# Mutating a minibinder against an Hsp90 ATPase activator homolog

The target was an Activator of Hsp90 ATPase homolog 1-like protein from Bacteroidota, possibly a single domain of it.

Target sequence: MADIKKKVIVDTDSEKTFRVFLQDLGNWWPKAYTWSQDQLVALKVNPIVNGFFTEIGPYGFQSDWGRITKIDDNSITFYWQIGPSRAPEPNPERASEVEISFNNENGYTKILLEHRNFSKHGTEGDTYEEMMASSEGWDYILATFVEYLLTKAP

Starting minibinder: MIVLDIYDDGLGSAELVLYRDGREAARLVLRSEESRRRGVRFEEILRYMMPRIADSPAEAREALRRLIEKARRYRGEAARVIAEVAERILREYY

Structure prediction before any mutation:
């Protein structure tokens, strides 16, 4: 089972880049890549170990995307609790894992994303990995973040 | 195993919680004043989730039947609308 590894370089410092990534998640994450879509109310992150990434939608809709397993000053690791069918997967033993780090490079930030353990999603794990590794998966999601970050003041 | 549970607060709203294997997967709140004016986004969310989180159509049908039974124990309009939505999903898709 292959791991996904992505790299993006941005000219914003690492502390700001990480902060914007988490605090503005609901502003930059593609709405088409949510259950709520155009009616999305918020994407919330409780940035502590055992905190959650949570989608908030219409009618009080609430569903967790994943639980944070590790977080420090420049990185976050969390379970990816969305199954191959794009339904919520509340059992962390059936979740893949995402690690994102924001590394200082002389005033720029090198963002490294690793998404691993797709076999935990079951027999569709390989196909799911291929889709997330494609130009429509993490590449697209990270591109929307970079575009959003460009709209922020230095 | 999926379970759909309902709590009607007696104040004009009802909460629907979707469980898989005893773990919360999603929740929704319907307020009675919203139920008659809304398009069907509430229903669309349930229609999307049910076939994807249930292990079989039979499991989804049973969860919906149990939800209808539970919702009918309440007197409020929000619970009544939830029962009607579940009945429609059951008839049209299962």
């Amino acid at each position: 089972m292959a791991d996904i590894k992505k790299k993006v370089i941005v000219d914003t410092d690492s502390e700001k880049t990480f902060r914007v990534f988490l605090q503005d998640l609901g502003n930059w994450w593609p709405k088409a890549y949510t259950w709520s879509q155009d009616q999305l109310v918020a994407l919330k992150v409780n940035p502590i170990v055992n905190g959650f990434f949570t989608e908030i939608g219409p009618y009080g809709f609430q569903s967790d995307w994943g639980r944070i397993t590790k977080i420090d000053d420049n990185s976050i690791t969390f379970y990816w609790q969305i199954g191959p069918s794009r339904a919520p997967e509340p059992n962390p033993e059936r979740a893949s894992e995402v690690e994102i780090s924001f590394n200082n490079e002389n005033g720029y930030t090198k963002i490294l994303l690793e998404h691993r353990n797709f076999s935990k999603h079951g027999t569709e794990g390989d196909t799911y990995e291929e889709m997330m590794a494609s130009s429509e998966g993490w590449d697209y999601i990270l591109a929307t973040f970079v575009e959003y970050l460009l709209t922020k003041a230095p | 195993m999926i379970v759909l549970d309902i709590y009607d607060d007696g104040l004009g709203s009802a909460e629907l919680v979707l469980y898989r294997d005893g773990r919360e997967a999603a929740r929704l709140v319907l307020r009675s004043e919203e139920s008659r004016r809304r398009g069907v986004r509430f229903e669309e969310i349930l229609r999307y989730m049910m076939p994807r989180i249930a292990d079989s159509p039979a499991e989804a049908r049973e969860a919906l039947r149990r939800l209808i039974e539970k919702a009918r124990r309440y007197r409020g309009e929000a619970a009544r609308v939830i029962a009607e939505v579940a009945e429609r999903i059951l008839r049209e898709y299962y």

All structures and effects described here were computed from models of the binding interface, and none was measured.

## 1. A25Y

A25Y was predicted to be very harmful relative to the starting sequence, which served as the working design. A25, on the binder's third strand, made a backbone hydrogen bond to target S63 and rested against target P88 and P90. With tyrosine there, the complex could not be modelled reliably. A phenol ring may simply have been too large for a place where a methyl group already reached both prolines.

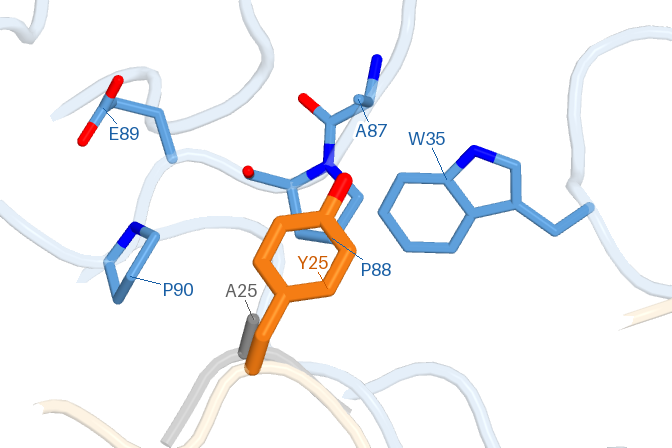
A25Y laid onto the working design's pose near target W35, P88 and P90, with the old side chain gray, the new one orange and target residues blue. In every panel, a dashed line is a polar contact in that particular model; some don't hold up in repeat predictions, and the text doesn't count them.

## 2. L28Y

Predicted binding diminished sharply with L28Y. Further along the same strand, L28 had made a nonpolar contact with the ring of target F61, whereas the mutant's position on the target was uncertain. Two aromatic rings can pair well, but tyrosine is longer and more rigid than leucine and carries a polar tip, so it may have fitted this space poorly.

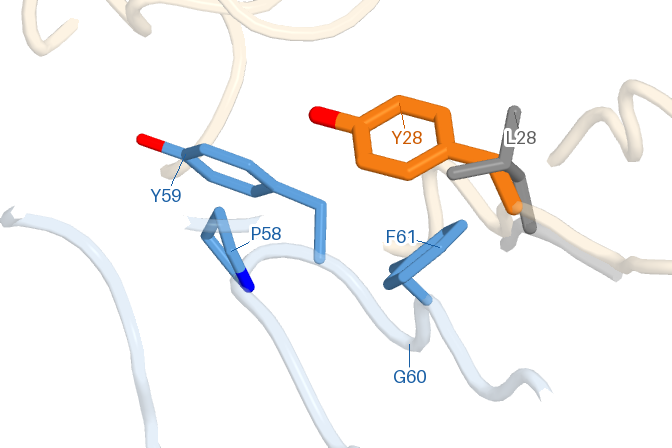
L28Y beside target P58, Y59, G60 and F61.

## 3. L28N

The L28N mutation was predicted to do severe harm to binding, and it yielded no trustworthy docking arrangement. Asparagine branches much as leucine does, but ends in an amide that needs hydrogen-bond partners. Target F61 offers little to such a group, which suggested that the leucine's hydrophobicity mattered as well as its outline.

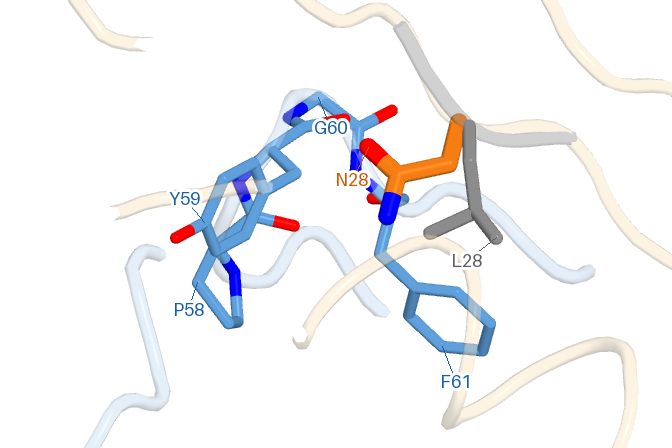
L28N superimposed on the working design's pose, with target P58, Y59, G60 and F61.

## 4. A25F

A25F was predicted to be harmful, although less so than tyrosine at the same position. Nothing dependable could be said about how the new ring met target P88 and P90. Since phenylalanine lacks tyrosine's hydroxyl and still fell short of alanine, bulk seemed the likelier problem.

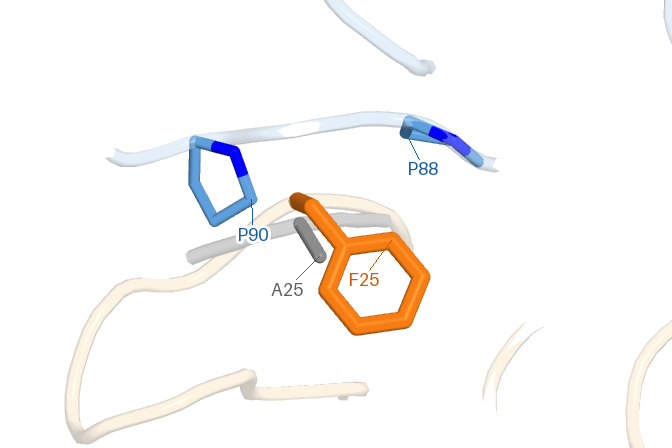
A25F next to target P88 and P90.

## 5. A25P

A large loss of binding was predicted for A25P, with the binder's placement again unresolved. Proline is compact, but it has no backbone NH and its ring restricts the conformation of a strand. Either property could have disturbed the backbone hydrogen bond that alanine made to target S63.

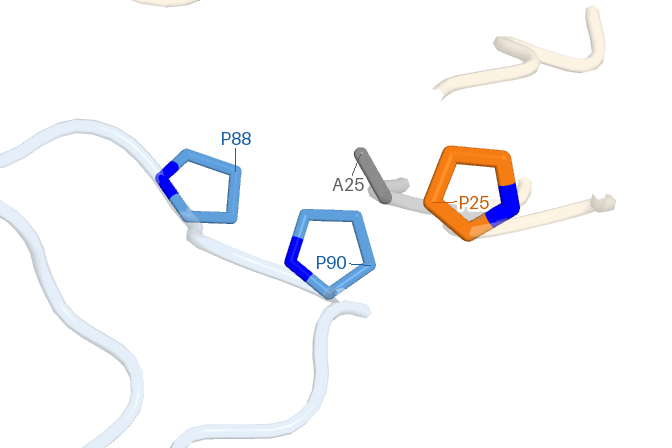
A25P placed on the working design's pose beside target P88 and P90.

## 6. V29Q

V29Q was predicted to be harmless, though it offered no advantage and was not kept. The binder's V29 had engaged target Y59 through a hydrogen bond between the two backbones, and glutamine preserved it. Binder E34, in a loop, also came into contact with Y59. The tolerance probably arose because this strand position contributed through its main chain, which both residues could supply.

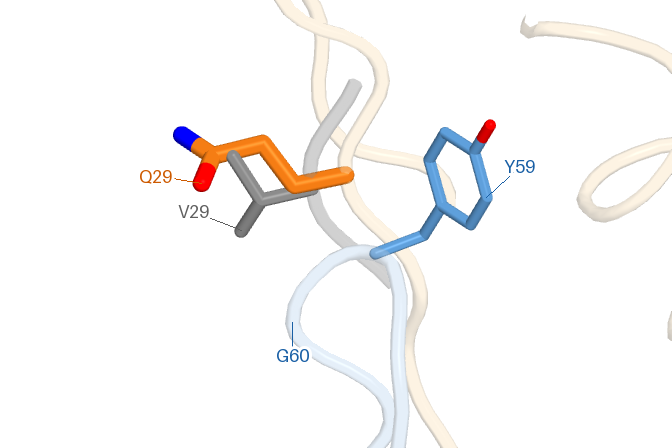
V29Q alongside target Y59 and G60.

## 7. R20Q

R20Q was predicted to diminish binding greatly. On the binder's second strand, R20 lay against target P90 and close to the positive charge of target R94. Removing a like charge would ordinarily seem attractive, yet the glutamine mutant could not be placed with any certainty. Arginine's long side chain may have been worth more against the proline than the repulsion cost, or it may have supported the binder's own fold.

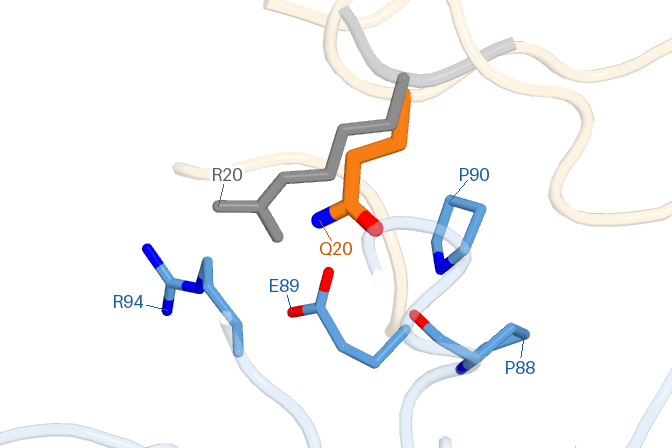
R20Q with target P88, E89, P90 and R94.

## 8. R23K

Binding was predicted to diminish with R23K. The binder's R23, on the third strand, had leaned against target P90 and N91, while the lysine mutant gave no reliable binding geometry. Because the charge was conserved, the difference may have lain in arginine's flat guanidinium group, which presents a broader surface to a loop than lysine's amine does.

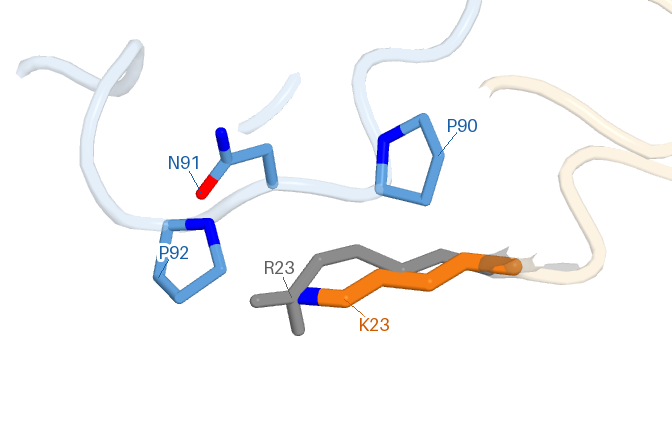
R23K near target P90, N91 and P92.

## 9. L28K

L28K was predicted to be harmful, if less severely than the tyrosine and asparagine mutations there. It too left the arrangement of the complex in doubt. Lysine's methylene groups might partly mimic leucine against target F61, but its charged end is costly to shield from water. All three replacements had brought a polar group to an apparently hydrophobic site.

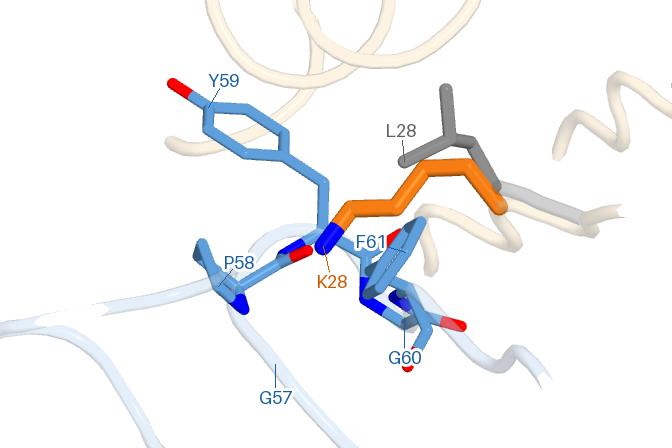
L28K overlaid on the working design's pose, with target P58, Y59, G60 and F61.

## 10. A25V

For A25V, the prediction was a steep drop in binding, and no convincing model of the complex emerged. Valine normally suits a strand and adds only two carbons to alanine, but it branches right next to the backbone. That even this was disfavored suggested very little spare room against target P88 and P90.

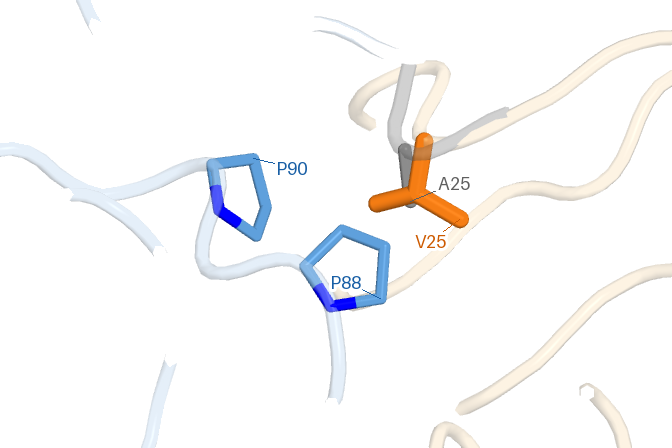
A25V beside target P88 and P90.

## 11. R38M

R38M left predicted binding essentially unchanged and was not carried forward. In a binder loop, R38 had rested against target Y59, whereas methionine only grazed it. Binder E34 picked up a contact with the same tyrosine, perhaps making up the difference. The charge at position 38 did not appear essential.

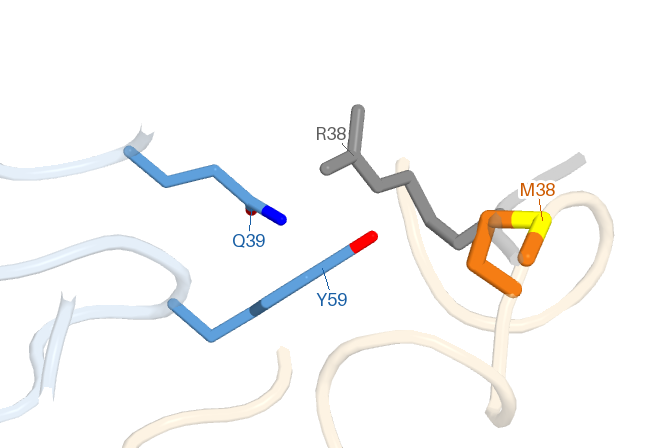
R38M with target Q39 and Y59.

## 12. A26S

A26S was predicted to be strongly harmful. A26, on the binder's third strand, had been only marginally in contact with target F61, Q62 and S63, and the serine mutant's binding mode was uncertain. Such faint contacts did not account for so large an effect. One possibility was that the hydroxyl sat without a partner in nonpolar surroundings near F61.

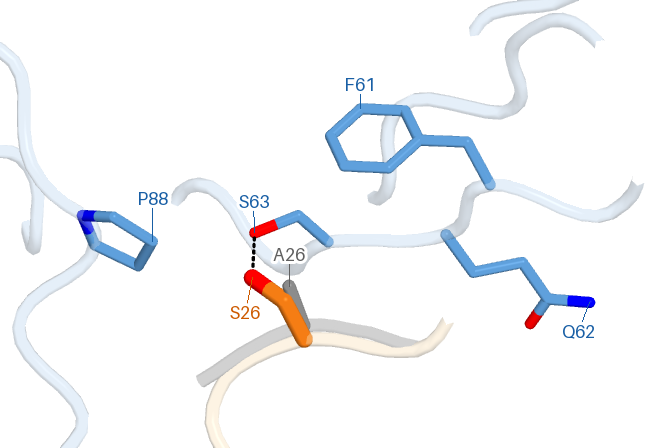
A26S near target F61, Q62, S63 and P88.

## 13. Y48F

Y48F was predicted to be helpful, and this mutant became the working design. Position 48 lay on the binder's first helix, and its ring met target W35 both before and after the mutation. Elsewhere, binder R41 gained a hydrogen bond to target Q39, while binder M49 lost contact with W35. Removing the hydroxyl may have made the ring easier to bury beside the tryptophan, although the new hydrogen bond could also have contributed.

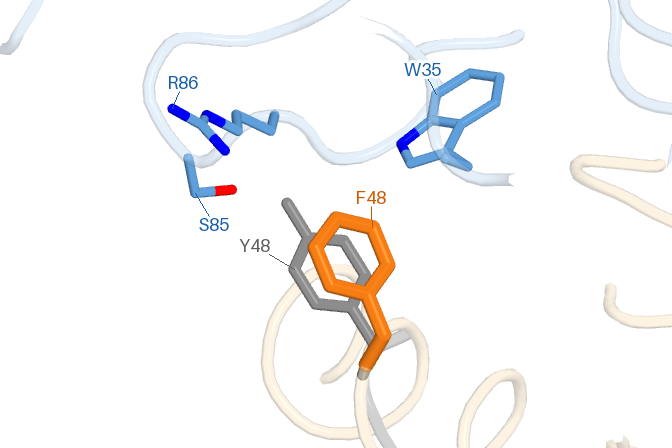
Y48F beside target W35, S85 and R86.

## 14. R41F

Added to Y48F, R41F was predicted to boost binding, and it was retained. On the same helix, R41 had hydrogen-bonded to target Q39 and touched both Q39 and Y59. Phenylalanine gave up Q39 and instead nestled against target S36, P58, Y59 and F61. Other residues of the binder's helix gained contacts too: I45 and M49 with target W35, and F48 with target R86.

The patch around P58, Y59 and F61 is rich in rings. Covering it with a hydrophobic side chain plausibly outweighed the lost hydrogen bond, for which water would have competed anyway.

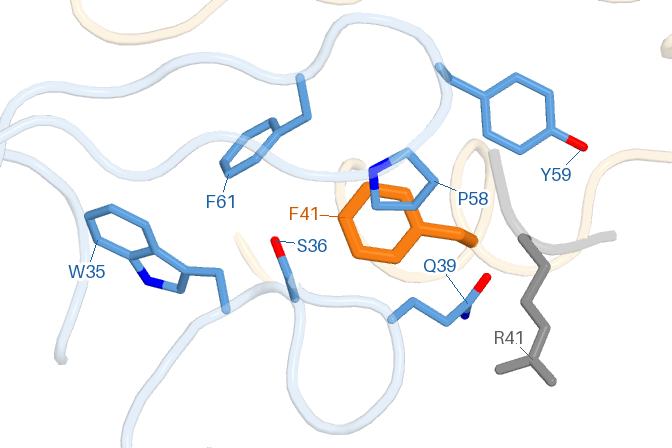
R41F among target W35, S36, Q39, P58, Y59 and F61.

## 15. A26L

A26L was predicted to be helpful on the Y48F+R41F background, so it joined the working design. Where alanine had only brushed the target, leucine sat firmly against target F61. Binder M49 lost its contact with F61 and gained one with target A87, and binder V40 reached target Y59. Together with the serine result, this suggested that position 26 faced a hydrophobic space that alanine had left partly empty.

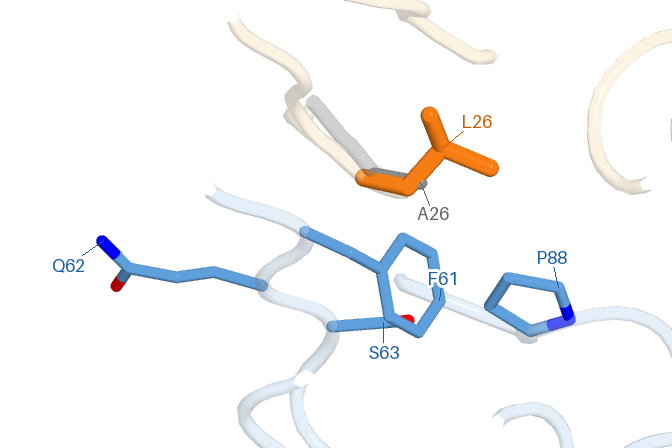
A26L with target F61, Q62, S63 and P88.

## 16. R27Q

R27Q was predicted to diminish binding relative to the triple mutant and was dropped. Like the arginine before it, glutamine on the binder's third strand paired its backbone with that of target Q62 and also lay against that residue. The only contact lost was a more distant one, between binder V40 and target Y59. A small shift in how the binder sat was possible, but the local contacts did not explain the outcome.

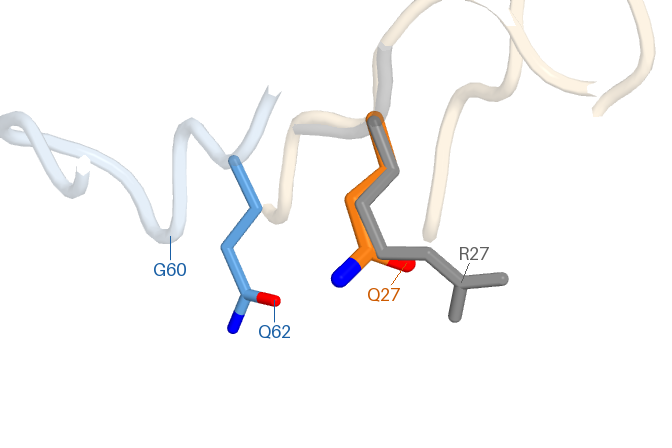
R27Q alongside target G60 and Q62.

## 17. A25L

A25L was predicted to be very harmful, leaving the working design as it was. Leucine kept the backbone hydrogen bond to target S63 and the contacts with target P88 and P90. However, binder R52 lost a backbone hydrogen bond to target S85, and binder R20 was no longer near the like-charged target R94. The larger side chain may have wedged the binder away from this loop, in keeping with the tight fit inferred from the other mutations at position 25.

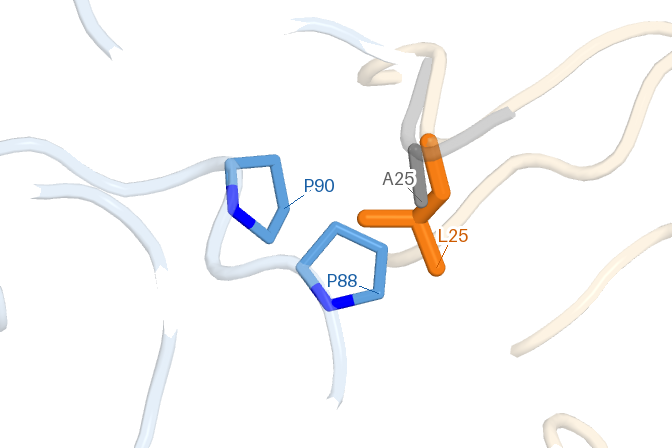
A25L against target P88 and P90.

## The final design and what the target wants

The best design was Y48F+R41F+A26L. It was predicted to bind far better than the starting sequence, and its interface was modelled with confidence.

Final sequence: MIVLDIYDDGLGSAELVLYRDGREALRLVLRSEESRRRGVFFEEILRFMMPRIADSPAEAREALRRLIEKARRYRGEAARVIAEVAERILREYY

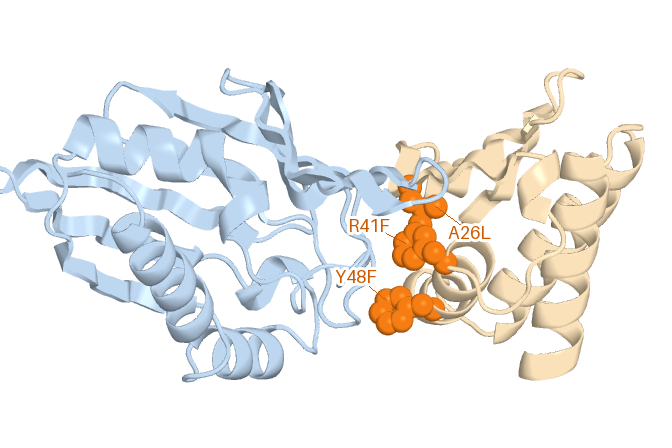
The final complex, with the target pale blue, the binder pale orange and the side chains that differ from the start as orange spheres.

The predictions favored a binder strand held to the target by backbone hydrogen bonds, from binder positions 25, 27 and 29 to target S63, Q62 and Y59 respectively. Position 25 needed alanine against target P88 and P90, and every larger residue tried, including proline, was disfavored. Its neighbor at 26 had room for leucine, which joined binder L28 against target F61. Polar or charged replacements were best avoided at these two leucine positions.

On the helix, the models preferred phenylalanine at binder position 41, over target P58, Y59 and F61, and at 48, beside target W35. Binder L30, F42, I45 and M49 extended this nonpolar surface and R52 bonded to target S85, though none of these was mutated.

Positions 29 and 38 each tolerated the one substitution tried, whereas the binder's arginines at 20, 23 and 27 were each preferred to a seemingly mild replacement. Overall, the predictions favored keeping those arginines and the strand pairing, staying small against target P88 and P90, and giving the target's W35, Y59 and F61 well-fitted hydrophobic partners.